The target was a chalcone isomerase domain-containing protein from Gammaproteobacteria: MLSRVLLCLSLLATSMAYASIAQQLIPGARAVGDSPTLTYLFWDIYQATLYAPNGQFDSSRPFILKLHYLRDLEGKEIAKRSIEEIKKQGFKNEAKLSNWLNEMREIFPDVTNGTELYGQRTEQGSSLFFNGNTLIGQIDDPLFTKYFFAIWLSENTSEPAMRKALLNIN

The starting nanobody, numbered sequentially along its chain: QVQLVESGGGLVQAGGSLRLSCAASGSTFTFDAMGWYRQAPGKQRDFLAVIDDNGITDYADSVKGRFTISRDNAKNTAYLQMNSLKVEDTAVYYCAAVMETRFFTEYWGQGTQVTVSS

Predicted complex (target, then binder):
């Protein structure tokens, strides 16, 4: 009984802080769906949450993907894996892939358990990246924005159960 | 270059046992996890068992109590002891290994056939 109450209070405080960051970036932002955890073998890697204006996702309009990391990962390996997942979405231009890898390696920090990274699609189709409330970089190529967020949000995702939970679909 | 080679497959009668081995070569490091998967004709590749470098294991429900994964880190080898085999266990069995520090880079073997006859 008491441990459940303490856990609930901790979760409420954490939730309030993170919702405030999403609303600062997009006025009226609300979670579109659930906050699924990416699990691979023994490892919980991160919990993901998708935010959009009024909780309504449109891939051509602004949204924010929050990743709450549960493990330590090197930023350079996060960037490398992102390129591999972009290729799985059907993007084939190797010159752009090489440039995007370099840009992501400059932007993506090493993460630890509890690190929160935010990726925002802007109205203009740019990708803004935040570590907590700090802007750490941006990539303005709309093709990058399309294929990067397709990692989680397209029907070709490697994680279809995660996509369904993020988008609140059956 | 890292190579995983499975061995120990073959033909066995239902109720029998087999022990599969997966030897890694071309690596000077210990994998963070090693595991076994199988694929029957026309089916998706199914997870069976995984073991981390500390000996912690996990199993698919379909093989719990019948299959046991183990590893020898000094030999860079994983094993799958398969007991009480059923005809539905017939498949190609694949070894996999994972490096966590490379964002879970996966290495795969070429597979070994296991055929369980009634």
């Amino acid at each position: 009984m008491l441990s459940r109450v303490l856990l609930c209070l901790s979760l409420l405080a954490t939730s309030m802080a993170y919702a405030s960051i999403a609303q600062q970036l997009i006025p009226g932002a609300r979670a579109v769906g659930d906050s699924p955890t990416l699990t691979y073998l023994f490892w919980d890697i991160y919990q993901a949450t998708l935010y959009a204006p009024n909780g309504q996702f449109d891939s051509s309009r602004p949204f924010i993907l929050k990743l709450h990391y549960l493990r330590d990962l090197e930023g350079k390996e996060i960037a490398k894996r992102s390129i591999e997942e972009i290729k799985k979405q059907g993007f084939k231009n190797e010159a752009k892939l090489s440039n995007w890898l370099n840009e992501m390696r400059e932007i993506f920090p090493d993460v630890t358990n509890g690190t929160e990274l935010y990726g925002q699609r802007t109205e203009q189709g740019s990708s803004l990246f935040f570590n907590g409330n700090t802007l750490i970089g941006q990539i303005d190529d709309p093709l990058f924005t399309k294929y990067f967020f397709a990692i989680w949000l397209s029907e070709n995702t490697s994680e279809p159960a995660m996509r369904k939970a993020l988008l609140n679909i059956n | 270059q890292v190579q995983l080679v499975e061995s120990g497959g073959g033909l066995v009668q239902a109720g029998g046992s087999l022990r599969l081995s997966c030897a890694a070569s071309g690596s000077t490091f210990t994998f963070d996890a090693m595991g076994w998967y199988r694929q029957a004709p026309g089916k998706q590749r199914d997870f069976l068992a995984v073991i981390d470098d500390n000996g912690i294991t996990d199993y698919a429900d379909s093989v719990k109590g019948r299959f046991t994964i183990s590893r020898d880190n000094a030999k860079n080898t994983a094993y799958l002891q398969m007991n009480s085999l059923k005809v539905e266990d017939t498949a190609v069995y694949y070894c996999a290994a994972v490096m966590e520090t490379r964002f879970f880079t996966e290495y795969w073997g070429q597979g070994t056939q296991v055929t369980v006859s009634s």

Nothing was measured in a lab; every structure and outcome here was a computational prediction.

Consider T101R with F103Y. Relative to the starting design, predicted affinity was raised. The starting nanobody had no reliable placement, but now Y103, in its CDR3 loop, lay against target L73, E77, I78 and R81, its backbone hydrogen bonding to R81. Binder R101 only grazed target E77. The tyrosine looked like the anchor, though neither mutation was tested alone. This candidate became the current lead.

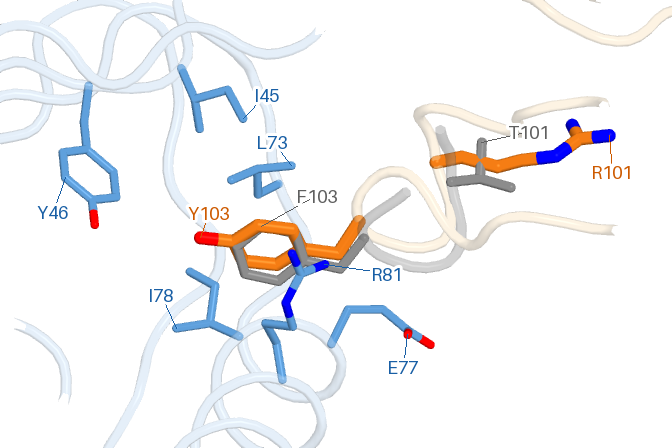
F103Y and T101R near target L73, E77, I78 and R81, with old side chains gray, new ones orange and target residues blue. In every panel, a dashed line is a polar contact in that particular model; only those that persist from model to model count as bonds in the text.

The takeaway for D52A with D58I was that predicted binding improved. In CDR2, position 52 kept its contact with target F42, while I58 settled against that ring, which the aspartate had hardly reached. Removing charges from beside a hydrophobic side chain probably made it easier to bury. Both mutations were kept.

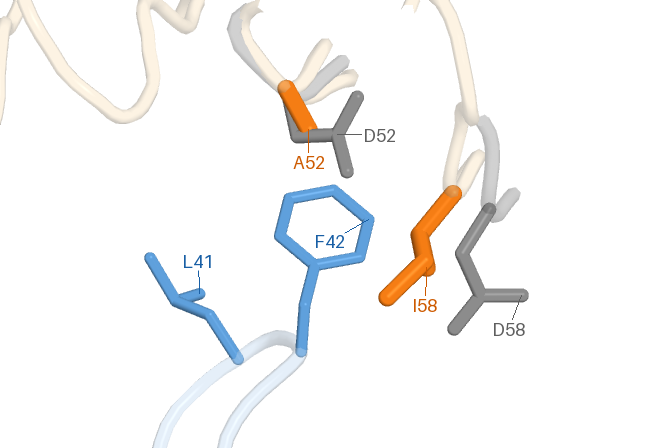
D58I and D52A beside target L41 and F42.

E100F with Y103L made predicted binding far weaker. In the current lead, E100 formed a salt bridge with target R71, and Y103 rested on the target helix carrying E77, I78 and R81. With both replaced, no trustworthy complex emerged, and the blame could not be divided.

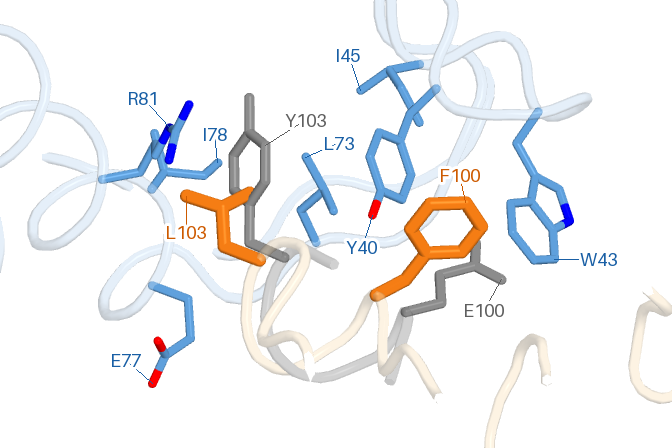
Y103L and E100F with target Y40, W43, L73, E77 and R81.

Consider I51Y with E106Y. Against the current lead, computed affinity fell sharply. Binder I51 had only brushed target F42, and binder E106 had hydrogen bonded to target Y40. The candidate could not be placed reliably, perhaps because a bulky tyrosine disturbed the nanobody's own packing.

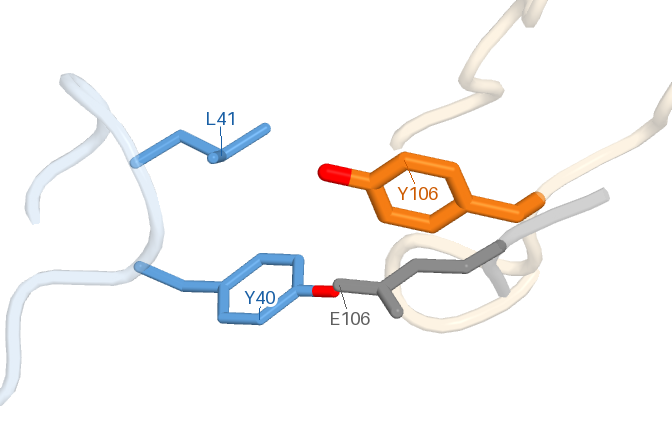
E106Y near target Y40 and L41.

For I56R with E100I, the verdict was better predicted binding. Binder position 56 stayed against target F42. Binder I100 gave up the glutamate's salt bridge and leaned on target W43 and R71, plausibly a good home for a nonpolar side chain. Elsewhere, binder D32 took over the bridge to R71, binder A52 reached W43, and binder R101 made a backbone-to-backbone hydrogen bond with target E74. Both mutations were carried forward.

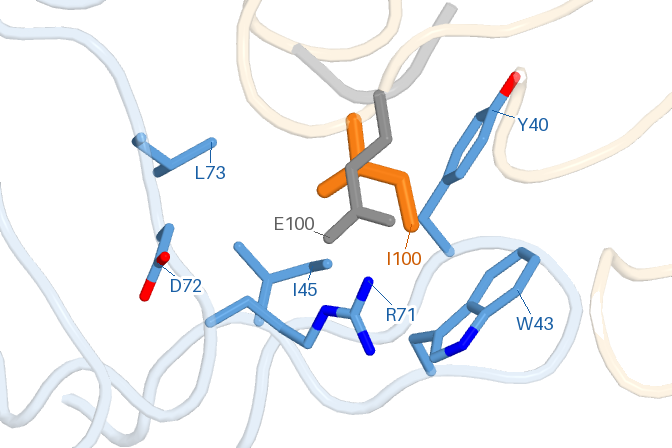
E100I among target Y40, W43, I45 and R71.

A52S, Y103N and F104L together made modelled binding much weaker. The nanobody shifted: its S52 lost target W43, its L104 lost target I45, and its N103 touched only target E74 and E77. A new hydrogen bond to E74 apparently could not replace the tyrosine's broad surface. Salt bridges to target R71 and E74 also disappeared.

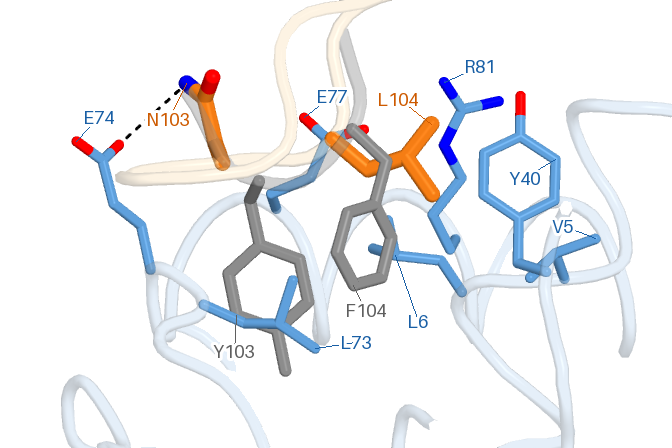
Y103N and F104L near target Y40, E74, E77 and R81, with the old binder overlaid on the new pose.

Consider I58V with R101V. Predicted affinity dropped below that of the current lead. Binder V58 still met target F42. Binder V101 kept the backbone bond to target E74 and lay against target D72 and L73, but the arginine's salt bridges to D72 and E74 were gone. Losing a positive charge beside these acids seemed the likelier cause.

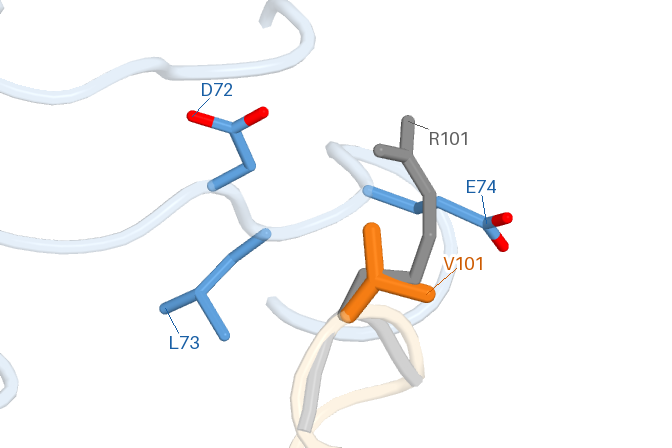
R101V beside target D72, L73 and E74.

The takeaway for D32V with A33Y was that computed binding deteriorated badly. Both original CDR1 residues had touched target W43, and D32 had paired with target R71. No dependable arrangement remained. The valine removed a charge, and the tyrosine may have crowded a space that suited alanine.

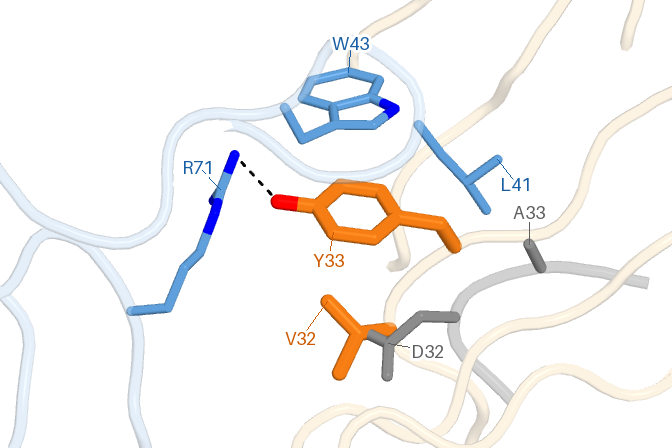
A33Y and D32V near target L41, W43 and R71.

I58Y with I100P made predicted binding far weaker. Binder I58 had covered target F42, and binder I100 had met target W43 and R71; afterward the nanobody's position was uncertain. Proline restricts the backbone and could have distorted CDR3, although the larger residue at 58 might also have mattered.

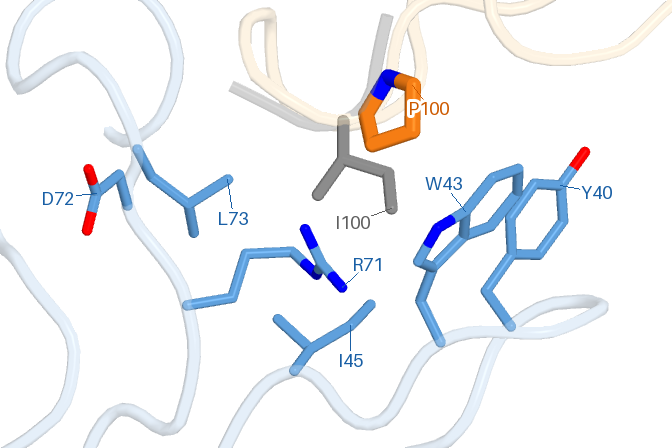
I100P among target Y40, W43, I45 and R71.

Consider F29T, N54D and R102E. Expected affinity rose above that of the current lead. Binder positions 29 and 54 had no lasting target contact before or after. Binder E102 stayed against target E77 but lost the arginine's salt bridge to target E74, against which binder R101 now packed. These contacts did not readily explain the gain. All three mutations joined the current lead.

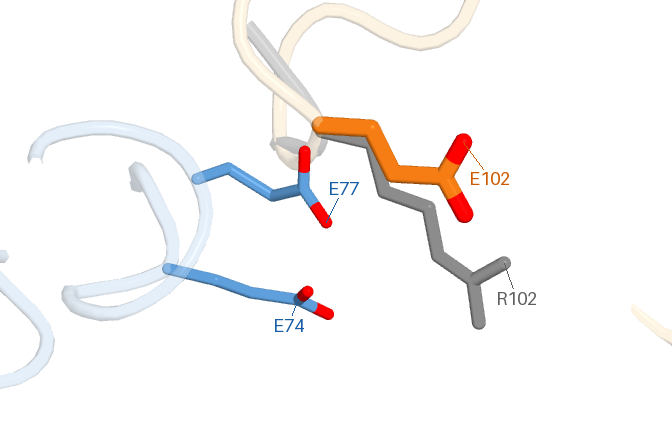
R102E beside target E74 and E77.

For D32G, R56V and F104L, the upshot was poorer predicted binding. Binder G32 lost the salt bridge to target R71 and most of its contact with target W43. Binder V56 still met target F42, and binder L104 kept target Y40 and I45 while adding W43. That made the glycine the main suspect.

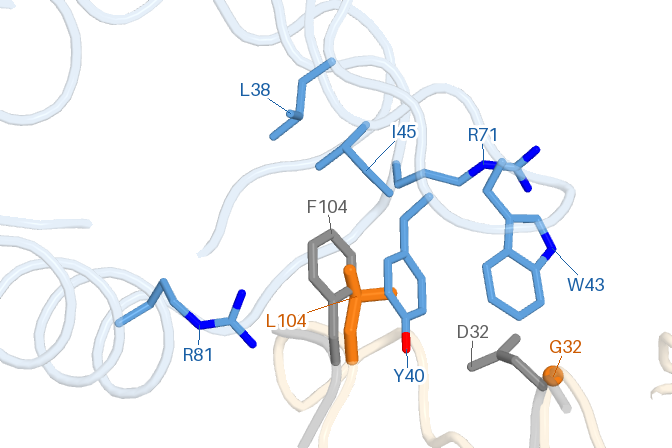
F104L and D32G with target Y40, W43, I45 and R71.

D32G with T57L made modelled binding weaker. Binder position 57 only skimmed target F42 either way, while the glycine again gave up target R71 and nearly all of W43. New contacts, including hydrogen bonds to target Y40 and the F42 backbone, did not compensate. The repetition strengthened the inference that the aspartate was useful.

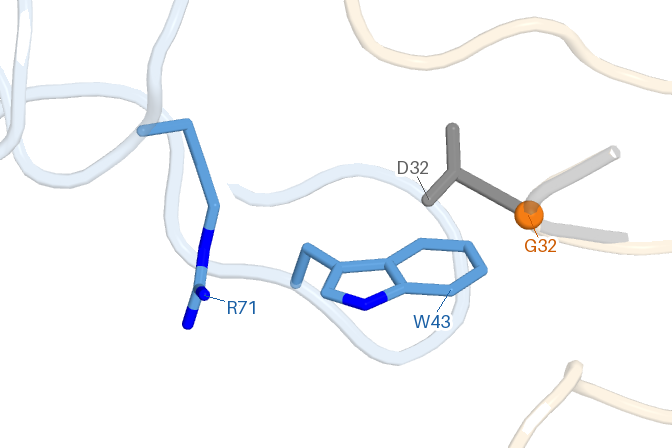
D32G near target W43 and R71.

Consider F31P, V98I and F104S. Relative to the current lead, predicted affinity was lowered. Binder position 31 remained without a stable contact, and position 98 moved from target Y40 to W43. Binder S104 left target Y40 and I45 to hydrogen bond with target E77 and lie against K80 and R81. Binder D32 lost its salt bridge and binder A52 lost W43, so the rearrangement apparently cost more than it returned.

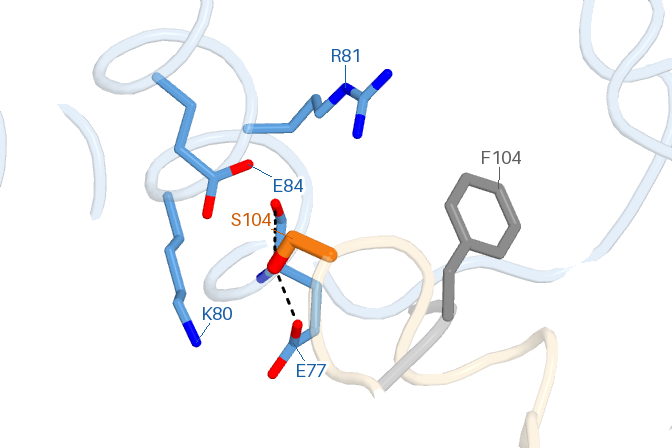
F104S near target E77, K80 and R81, with the old binder overlaid on the new pose.

The takeaway for I100R, F104I and T105N was that predicted binding deteriorated severely. Binder R100 no longer held target W43 or R71, possibly because the two arginines repelled each other. Binder I104 moved from target Y40 and I45 to R81. Binder N105 hydrogen bonded to Y40, where the threonine had merely grazed target E77, but salt bridges to target R71 and D72 were lost.

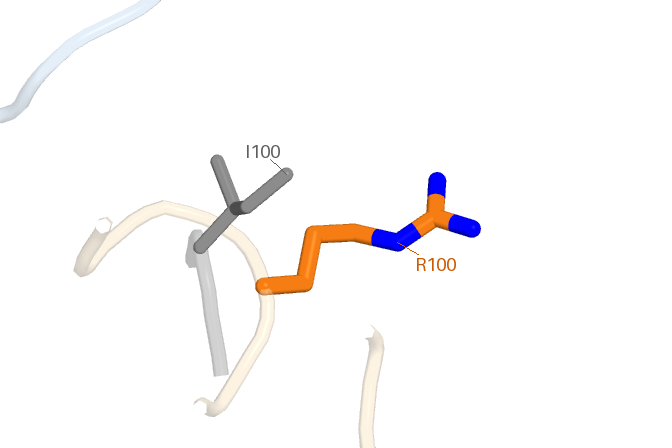
I100R with the old binder overlaid on the new pose and no target residue close enough to draw.

V98I, M99F and F104S left computed binding about the same. Binder I98 kept target Y40 and added L41, while position 99 had no persistent contact either way. Binder S104 again moved to target E77, K80 and R81, and binder D32 again lost its bridge. This time binder Y103 joined I100 against Y40, perhaps making up for the missing phenylalanine. The current lead was retained.

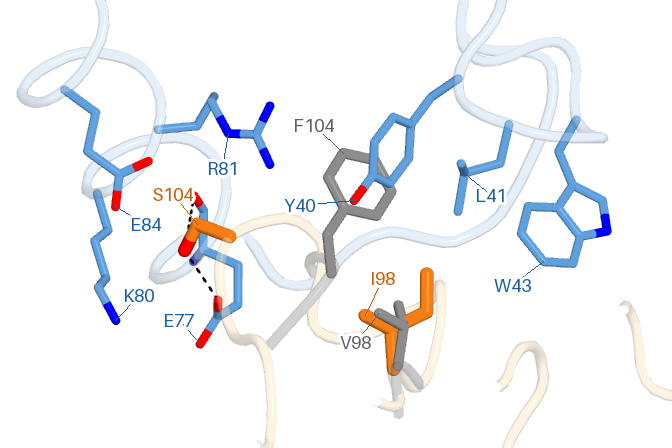
F104S and V98I with target Y40, L41, E77 and R81, the old binder overlaid on the new pose.

Consider R56I, R101H and T105R. Modelled affinity declined from the current lead. Binder I56 preserved the contact with target F42, but binder H101 lost both the salt bridge to target D72 and the backbone bond to target E74. Binder R105, replacing a light touch on target E77, brought a positive charge near target K80. Either change could have hurt, and contacts with target R71 were lost too.

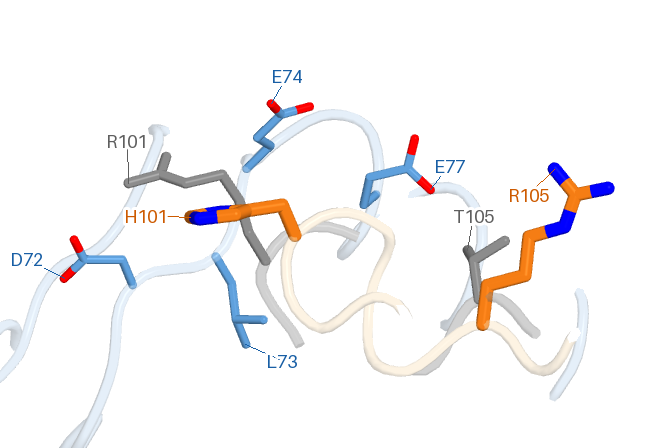
R101H and T105R near target D72, L73, E74 and E77.

V50L, R101N and F104L made predicted binding much weaker. Binder L50 added target L41 to its contact with F42, but binder L104 lost target I45. Binder N101 only brushed the target's acidic loop, forfeiting the bonds to D72 and E74. The salt bridge to target R71 and the hydrogen bond to target R81 also went, suggesting a general loosening.

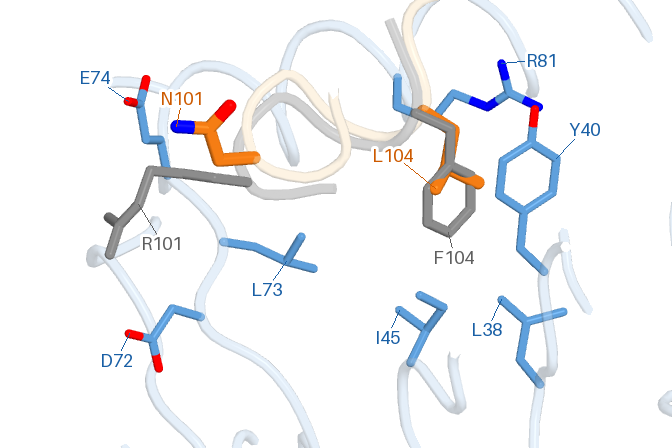
R101N and F104L with target Y40, I45, D72 and E74.

The best design overall carried F29T, D52A, N54D, I56R, D58I, E100I, T101R, R102E and F103Y. It had a confidently modelled interface and was predicted to bind far better than the starting nanobody.

Its sequence was: QVQLVESGGGLVQAGGSLRLSCAASGSTTTFDAMGWYRQAPGKQRDFLAVIADDGRTIYADSVKGRFTISRDNAKNTAYLQMNSLKVEDTAVYYCAAVMIREYFTEYWGQGTQVTVSS

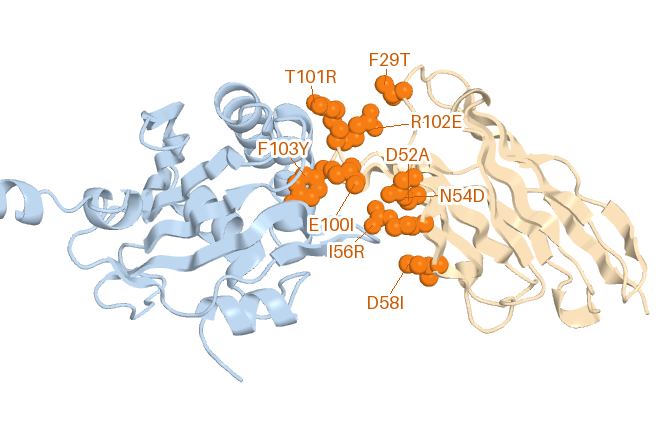
The whole final complex, with the target pale blue, the binder pale orange and side chains that differ from the start as orange spheres.

The predictions favored a binder that wrapped the target's hydrophobic stretch from Y40 to I45 in mostly nonpolar side chains. Binder V50, A52 and I58 surrounded target F42, along with R56, whose contact isoleucine and valine also made. Binder A33, A52 and I100 met target W43, binder V98 and F104 met target Y40, and F104 also covered target I45. Nearby, the aromatic Y103 of the binder spanned target L73 and the helix bearing E77, I78 and R81.

Around this core, the predictions favored complementary charges: an aspartate at binder 32 for target R71, and an arginine at binder 101 for target D72, with its backbone bonded to target E74. They disfavored candidates with aspartates at binder 52 and 58, a smaller residue at 101 or 103, proline or arginine at 100, a bulky ring at 33, or a positive charge facing target K80. Phenylalanine was the safest choice at binder 104, though serine was tolerated in one combination. Because mutations always came in groups, each preference remained an inference.